# Nanobody substitutions against a Nostoc chemotaxis protein

An arginine on a helix stands out at this site, offering a nanobody both a long, charged side chain and an accessible backbone. The target is a methyl-accepting chemotaxis protein from Nostoc, possibly just one domain of it. All structures and verdicts here come from computation, not from binding measurements.

Target sequence: MIEARKRPSKPFGRQAITQHLQSAMMRRSANSAIFLSYSREGLAQEIGDWAEGVSESGYWIATTHPFLIIAIRFLVIQQKLNKLRAFESELDVTAVEQQIQQIRTALGRIRTIELLQKCFMV

Starting nanobody: QVQLVESGGGLVQVGGSLRLSCVVSGSIDAILYIGWYRQAPGKRREMVADIFATSNIRYAGSVKGRFTISRDNAKKTSYLQMNNVKPEDTGVYYCRLINFSDYWGQGTQVTVSS

A model of the two together, with the target as the first chain:
Amino acid sequence: MIEARKRPSKPFGRQAITQHLQSAMMRRSANSAIFLSYSREGLAQEIGDWAEGVSESGYWIATTHPFLIIAIRFLVIQQKLNKLRAFESELDVTAVEQQIQQIRTALGRIRTIELLQKCFMV
Amino acid sequence: QVQLVESGGGLVQVGGSLRLSCVVSGSIDAILYIGWYRQAPGKRREMVADIFATSNIRYAGSVKGRFTISRDNAKKTSYLQMNNVKPEDTGVYYCRLINFSDYWGQGTQVTVSS
């Protein structure tokens, strides 16, 4: 499920996001959530443009619009990994862990490109 | 860093009761998966009971009706209430937490004497 904010009254930090998404996940019987801010100002500095967390109901990602599709894929793979660790064969865990790490690496490269573009535009 | 510390193990008579505790310390937002596993000498570690998310509780068939898993999210603690213990319950009991990483405690020994 996706919780979107266009113009929040104040930036959301980790504790507020976790509490908000826990309530929303329980209401919708969901095991994954995205807290989507259309601007970086809606997210506290501790979040930046990407943060990963858990609630009692499931995994969450807090991010901005350019990373939304990546966040969806991350959560799908993370849920598969959790199930493999807890309930299924250990044989597949390494391959799924590599998929998660590839996503994290790609996010790092995208964020570096954005920083370089900002530096060259100044 | 996340650390799991089990306590409450020891010697217990057949038919007796024991309560194990697992305290989760460190920087975590919440507990998503918490489970209790045990390992008898010469055997593989096996799941005893776990809680996944808010409502998914499982028990191994050998302990169902005798053991109860619970958690206190405010204290970041899980409990395993062991009632009517049997000699086959003897072993090292481990607590396991799965969020983004897989964490294990160091274990607490439970010995059931007849």

Numbering is sequential along each chain, rather than by an antibody scheme. Each variant is built on the current lead and compared with it.

## 1. Ser101Ile

Ser101, in CDR3, only grazes target Arg85. With isoleucine, computed binding goes down, and the model cannot place the nanobody reliably. So faint a contact does not explain the loss.

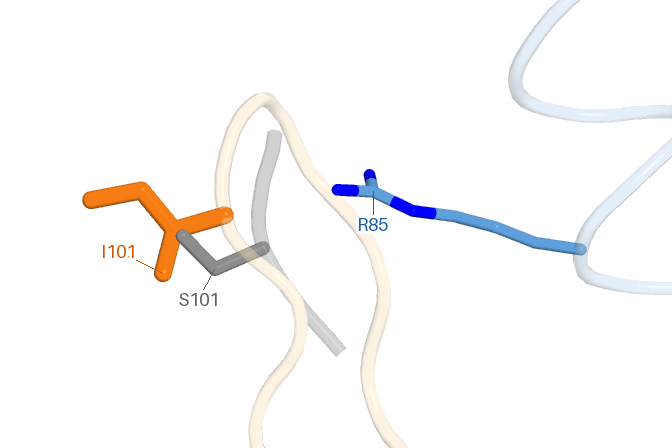
Ser101Ile beside target Arg85, with the old side chain gray, the new one orange and target residues blue. The close-ups each come from a single predicted structure, whose polar contacts are dashed; the text follows the consensus of the predictions, so the two can differ.

## 2. Asp29Leu

Asp29, in CDR1, forms a salt bridge with target Arg14 and rests against Val54. The variant is predicted to bind far more weakly, and its pose is uncertain. Leucine is similar in size but cannot pair with arginine, so the missing charge is the likely cause.

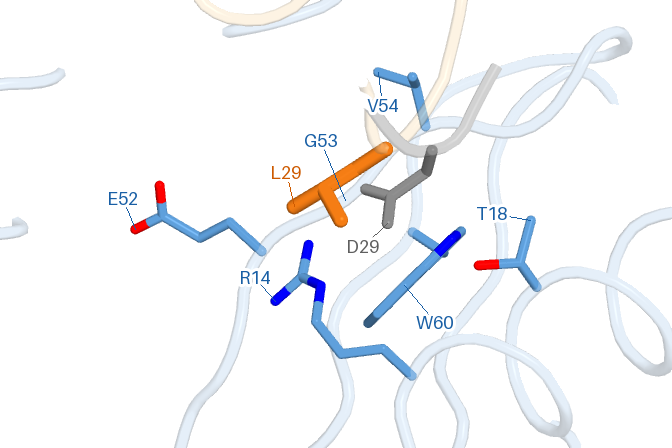
Asp29Leu overlaid on the earlier pose, near target Arg14, Thr18 and Val54.

## 3. Asp50Trp

Asp50, in CDR2, lies just within reach of target Phe87. Tryptophan is predicted to be tolerated, with no real change. The indole meets Phe87, but other contacts go, including the hydrogen bond from the nanobody's Phe100 backbone to target Arg85. Gains and losses may cancel, and the starting design remains the lead.

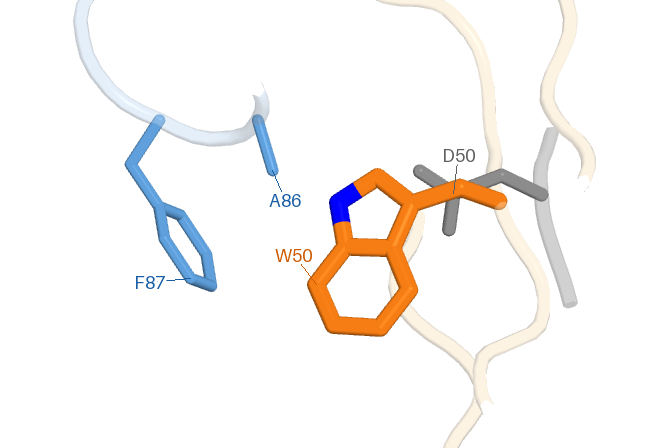
Asp50Trp with target Ala86 and Phe87.

## 4. Tyr33Thr

Tyr33, in CDR1, lies against target Ala86. Computed binding drops sharply with threonine, and no dependable complex emerges. A short, branched side chain probably cannot cover the alanine as a flat ring does.

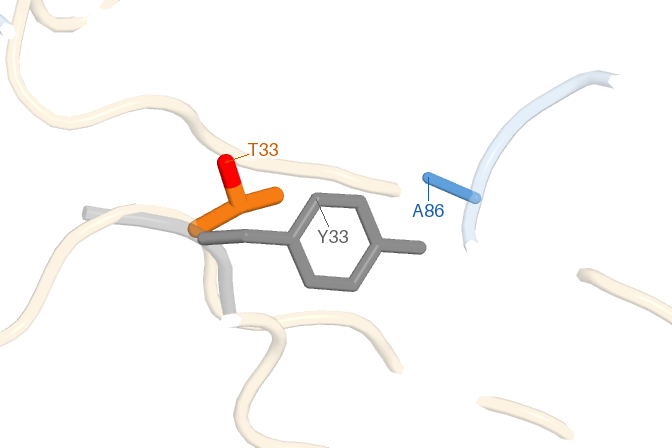
Tyr33Thr placed on the earlier pose, next to target Ala86.

## 5. Phe100Tyr

Phe100, in CDR3, nestles among target Glu52, Gly53, Val54, Tyr59, Phe74 and Gln78, while its backbone hydrogen-bonds to Arg85. Tyrosine is predicted to be severely damaging, leaving the binding mode unresolved. The pocket may have neither room nor a partner for the added hydroxyl.

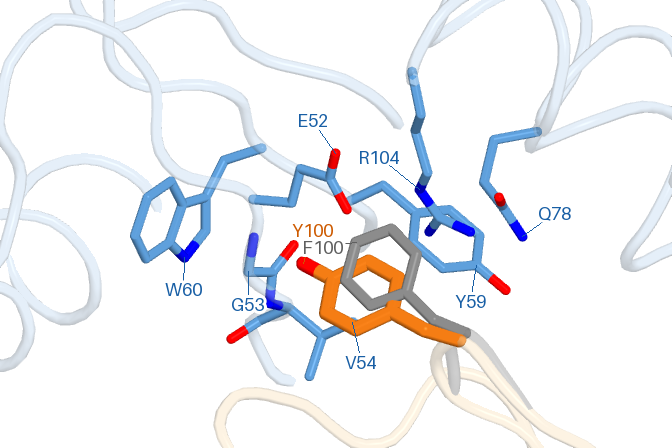
Phe100Tyr superimposed on the earlier pose, among target Glu52, Val54, Tyr59 and Gln78.

## 6. Phe100Leu

The same phenylalanine, wedged between the target's strands and helix, now becomes leucine. Computed binding goes up, and this variant becomes the lead.

Leu100 gives up target Val54 and Phe74 but keeps Glu52, Gly53, Tyr59, Gln78 and the bond to Arg85. The nanobody's Asp102 also settles against Arg85. A smaller, more flexible hydrophobe may seat the loop more comfortably.

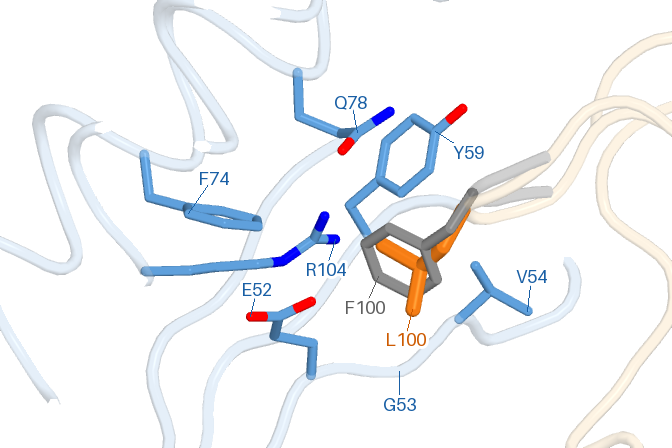
Phe100Leu among target Glu52, Val54, Tyr59, Phe74 and Gln78.

## 7. Leu100Glu

Leu100 sits against target Glu52, Gly53, Tyr59 and Gln78. Glutamate is predicted to impair binding badly, with no trustworthy docking. Burying a carboxylate is costly, and nearby Glu52 would probably repel it.

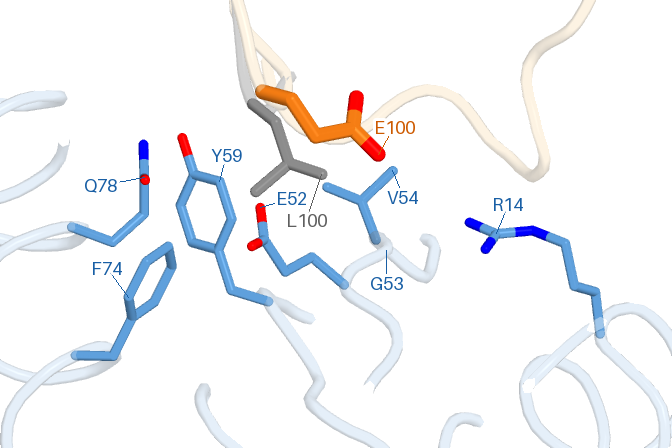
Leu100Glu with target Glu52, Tyr59, Phe74 and Gln78.

## 8. Ala53Gln

Ala53, in CDR2, touches target Ser57. The glutamine variant is predicted to bind more tightly and is carried forward. Gln53 keeps that contact and adds a hydrogen bond to the Ser57 backbone. Its longer, polar side chain seems suited to an exposed loop.

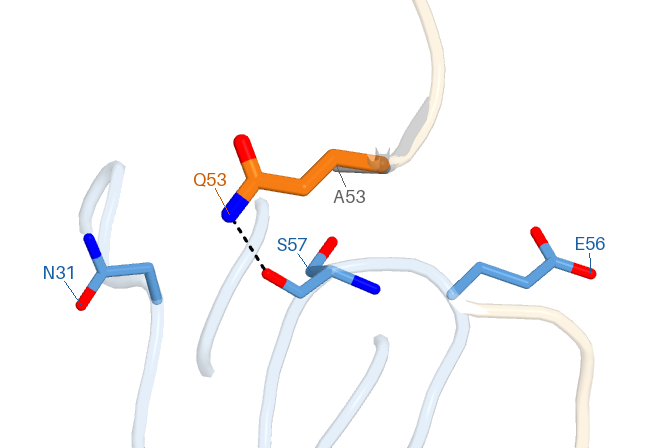
Ala53Gln near target Asn31, Glu56 and Ser57.

## 9. Ile31Asn

Ile31, in CDR1, merely brushes target Ser55 and Glu56. Asparagine sends computed binding steeply down and leaves the placement in doubt. The contacts do not account for this, though isoleucine may support CDR1 from within.

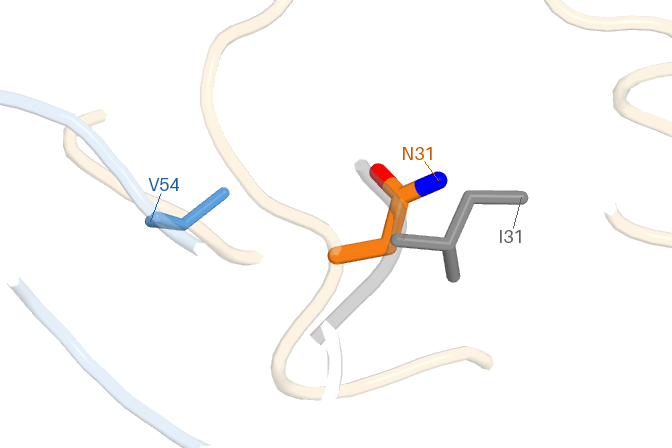
Ile31Asn laid over the earlier pose, near target Val54.

## 10. Asp29Ser

In the current lead, Asp29 pairs with target Arg14 and touches Thr18 and Val54. Serine is predicted to be very damaging, and the model finds no convincing arrangement. With both serine and leucine faring poorly, the position appears to need charge rather than just polarity or bulk.

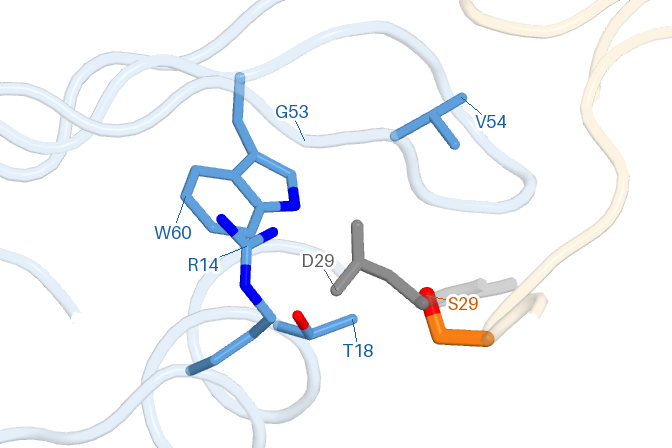
Asp29Ser with target Arg14, Thr18 and Val54.

## 11. Arg58Met

Arg58, in CDR2, hydrogen-bonds to the backbone of target Ala86 and leans on Phe87. With methionine, the nanobody is predicted to bind much more weakly, in no well-defined orientation. Methionine is long but cannot donate that bond, which probably matters here.

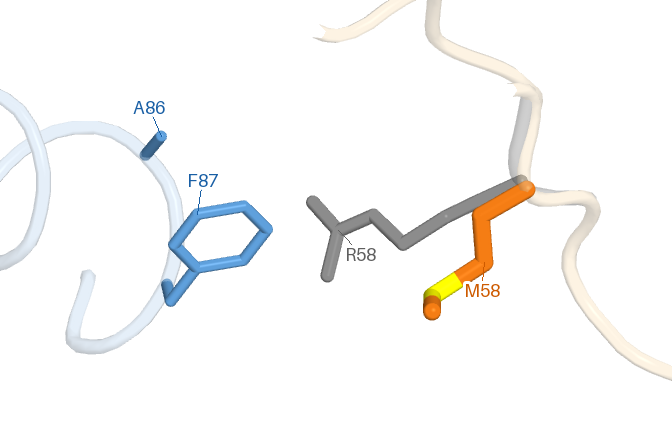
Arg58Met overlaid on the earlier pose, beside target Ala86 and Phe87.

## 12. Asp102Ala

Asp102, in CDR3, rests against target Arg85. Alanine is predicted to impair binding. It scarcely reaches the arginine, and the likely cost is the loss of both contact and a complementary charge.

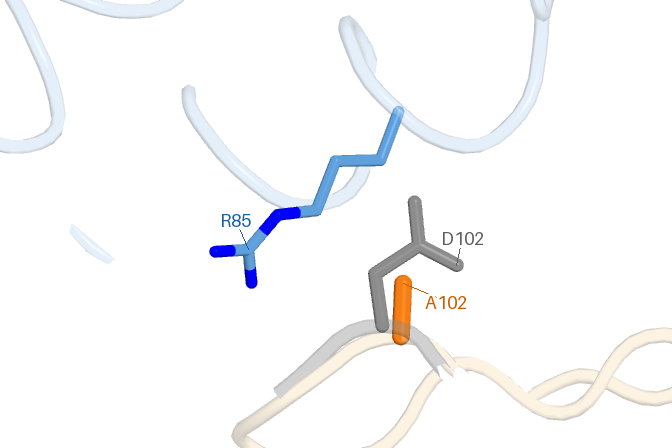
Asp102Ala next to target Arg85.

## 13. Arg96Lys

Arg96, in CDR3, hydrogen-bonds to the backbone of target Arg85. Computed binding falls a long way with lysine, and the modelled complex becomes unreliable. Charge is preserved, so the reach and bonding geometry of the guanidinium group are probably what count.

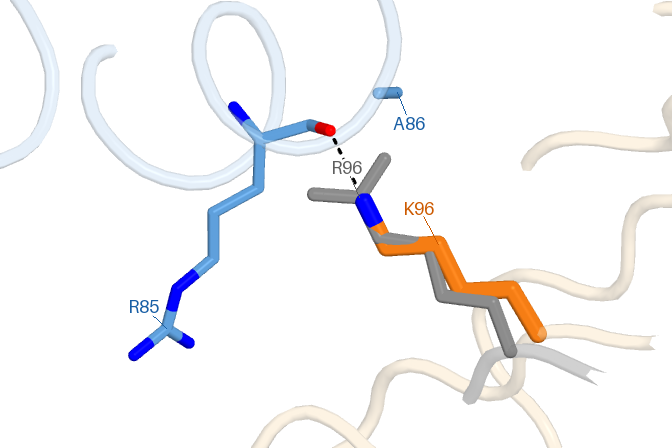
Arg96Lys with target Arg85 and Ala86.

## 14. Leu32Pro

Leu32, in CDR1, covers target Val54, Gly58 and Tyr59. Proline is predicted to weaken binding greatly, and no credible pose results. It offers less hydrophobic reach and may also distort the loop's backbone.

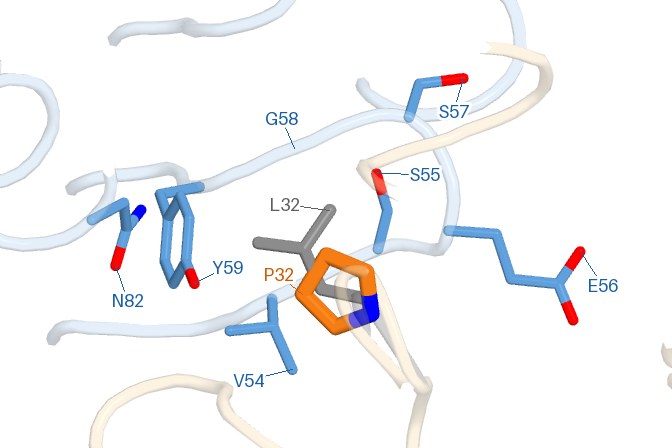
Leu32Pro near target Val54, Gly58 and Tyr59.

## 15. Leu100Gly

Leu100 occupies the pocket lined by target Glu52, Gly53, Tyr59 and Gln78. Computed binding plunges with glycine, and the docking is left unsettled. An empty pocket and a floppier CDR3 could both contribute.

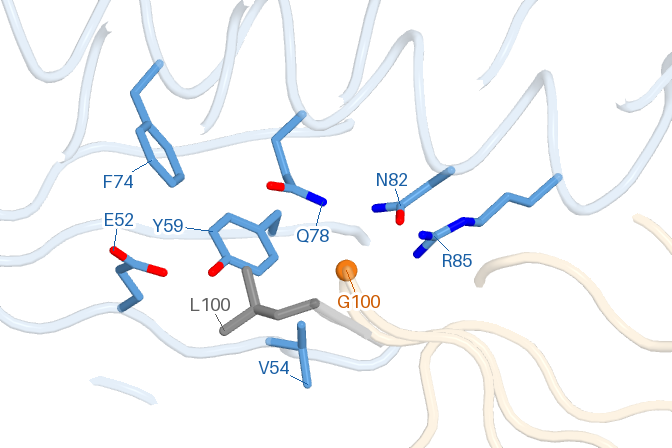
Leu100Gly among target Glu52, Tyr59, Gln78 and Arg85.

## 16. Asp102Trp

Asp102, the acid alongside target Arg85, now becomes tryptophan. The substitution is predicted to be highly damaging.

Trp102 touches target Arg85 and Val93, but the nanobody's Leu100 shifts toward target Val54, losing Gln78 and its backbone bond to Arg85. Like alanine, tryptophan removes the charge, and its bulk seems to displace CDR3 as well.

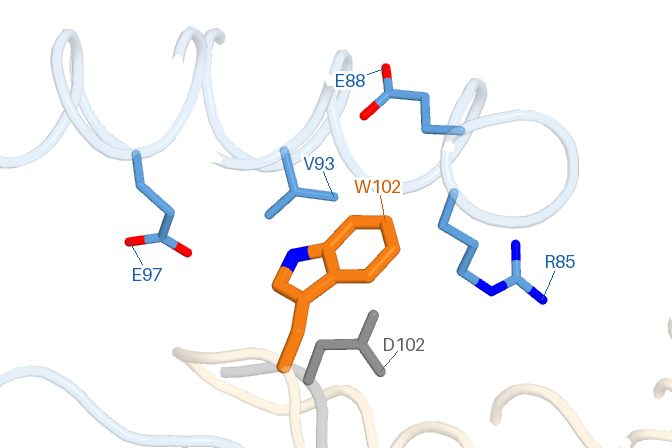
Asp102Trp with target Arg85, Glu88, Val93 and Glu97.

## 17. Tyr33His

Tyr33 still lies over target Ala86. Histidine is predicted to be advantageous, giving a new lead.

His33 keeps the Ala86 contact. Elsewhere, the nanobody's Thr54 gains a backbone hydrogen bond with target Glu56, and its Leu32 and Thr54 meet Ser57. Meanwhile its Gln53 lets go of Ser57, and its Phe52 of target Asn82. A smaller ring may let the loops resettle while keeping the flat face that threonine lacks.

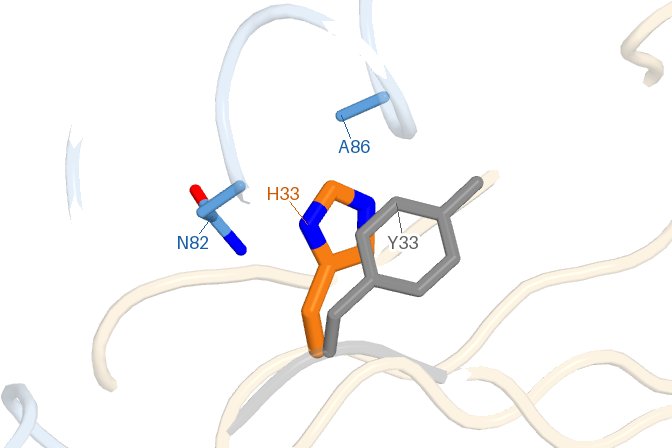
Tyr33His beside target Asn82 and Ala86.

## 18. Ala30Ile

Ala30, in CDR1, fits against target Val54, Ser55 and Glu56. The isoleucine variant is predicted to bind far more weakly.

Ile30 touches the same residues, but neighbouring Asp29 loses its salt bridge to target Arg14 and its hold on Val54. The extra bulk probably pushes Asp29 out of position.

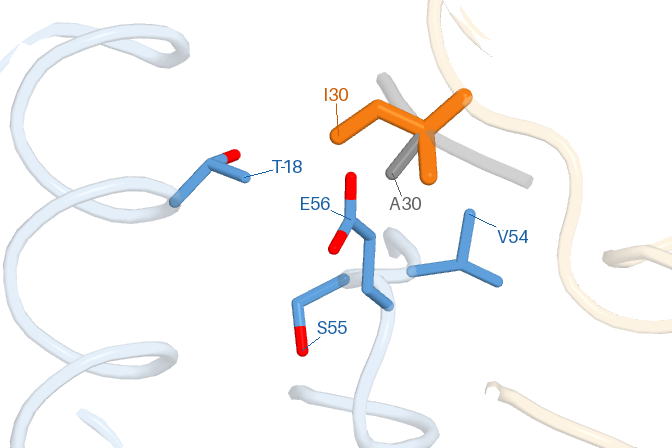
Ala30Ile with target Thr18, Val54, Ser55 and Glu56.

## 19. Thr54Gln

The nanobody's Thr54, in CDR2, touches target Glu56 and Ser57 and shares a backbone hydrogen bond with Glu56. With glutamine, computed binding goes down.

Gln54 retains only the packing against Glu56. Its neighbour Gln53 regains target Ser57, but distant contacts go, including a salt bridge from framework Arg44 to target Glu90. The longer side chain may tilt the whole nanobody.

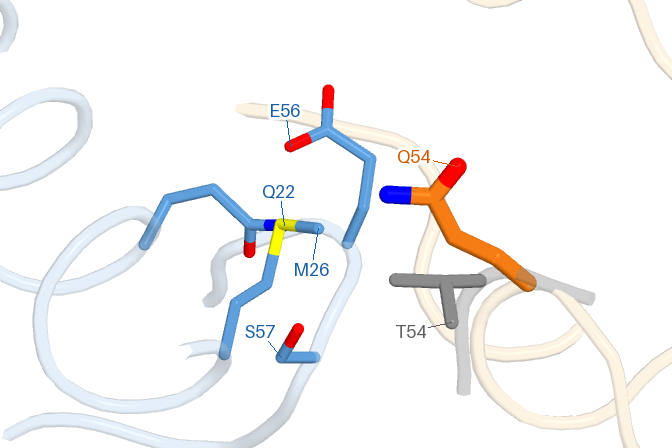
Thr54Gln near target Gln22, Met26, Glu56 and Ser57.

## What this target wants from a binder

The best design is variant 17, carrying Tyr33His/Ala53Gln/Phe100Leu. It is predicted to bind far more tightly than the start, with a confidently modelled interface.

Final nanobody: QVQLVESGGGLVQVGGSLRLSCVVSGSIDAILHIGWYRQAPGKRREMVADIFQTSNIRYAGSVKGRFTISRDNAKKTSYLQMNNVKPEDTGVYYCRLINLSDYWGQGTQVTVSS

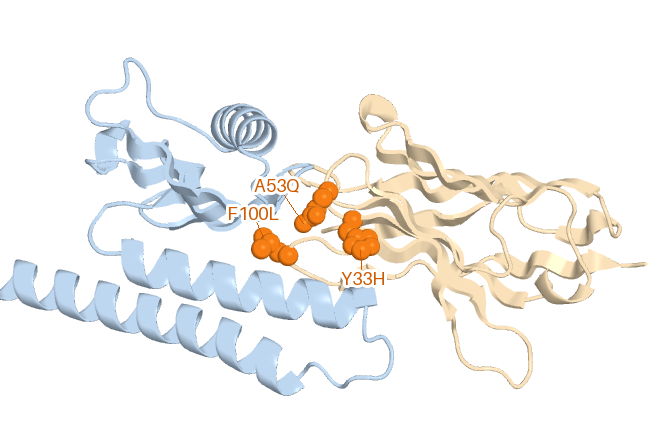
The final complex, with the target pale blue, the nanobody pale orange and side chains that differ from the start as orange spheres.

The predictions favor a medium-sized hydrophobe at nanobody position 100, filling the pocket by target Tyr59 and Gln78. Leucine does best, while an added hydroxyl, a negative charge or an empty pocket is costly.

They also favor acids at nanobody positions 29 and 102, which form salt bridges with target Arg14 and Arg85 in the final model. The nanobody's Arg96 and Arg58 bond to the backbone of target Arg85 and Ala86, and neither lysine at 96 nor methionine at 58 is an adequate stand-in. Over target Ala86, position 33 prefers a compact ring.

Along the target's Val54 to Tyr59 stretch, the models favor keeping the nanobody's small Ala30, hydrophobic Ile31 and Leu32, and short Thr54. Gln53 helps when introduced, although its contact is absent from the final model. Avoid added bulk at positions 30, 54, 101 and 102: a larger side chain can keep or even add local contacts while disturbing bonds elsewhere.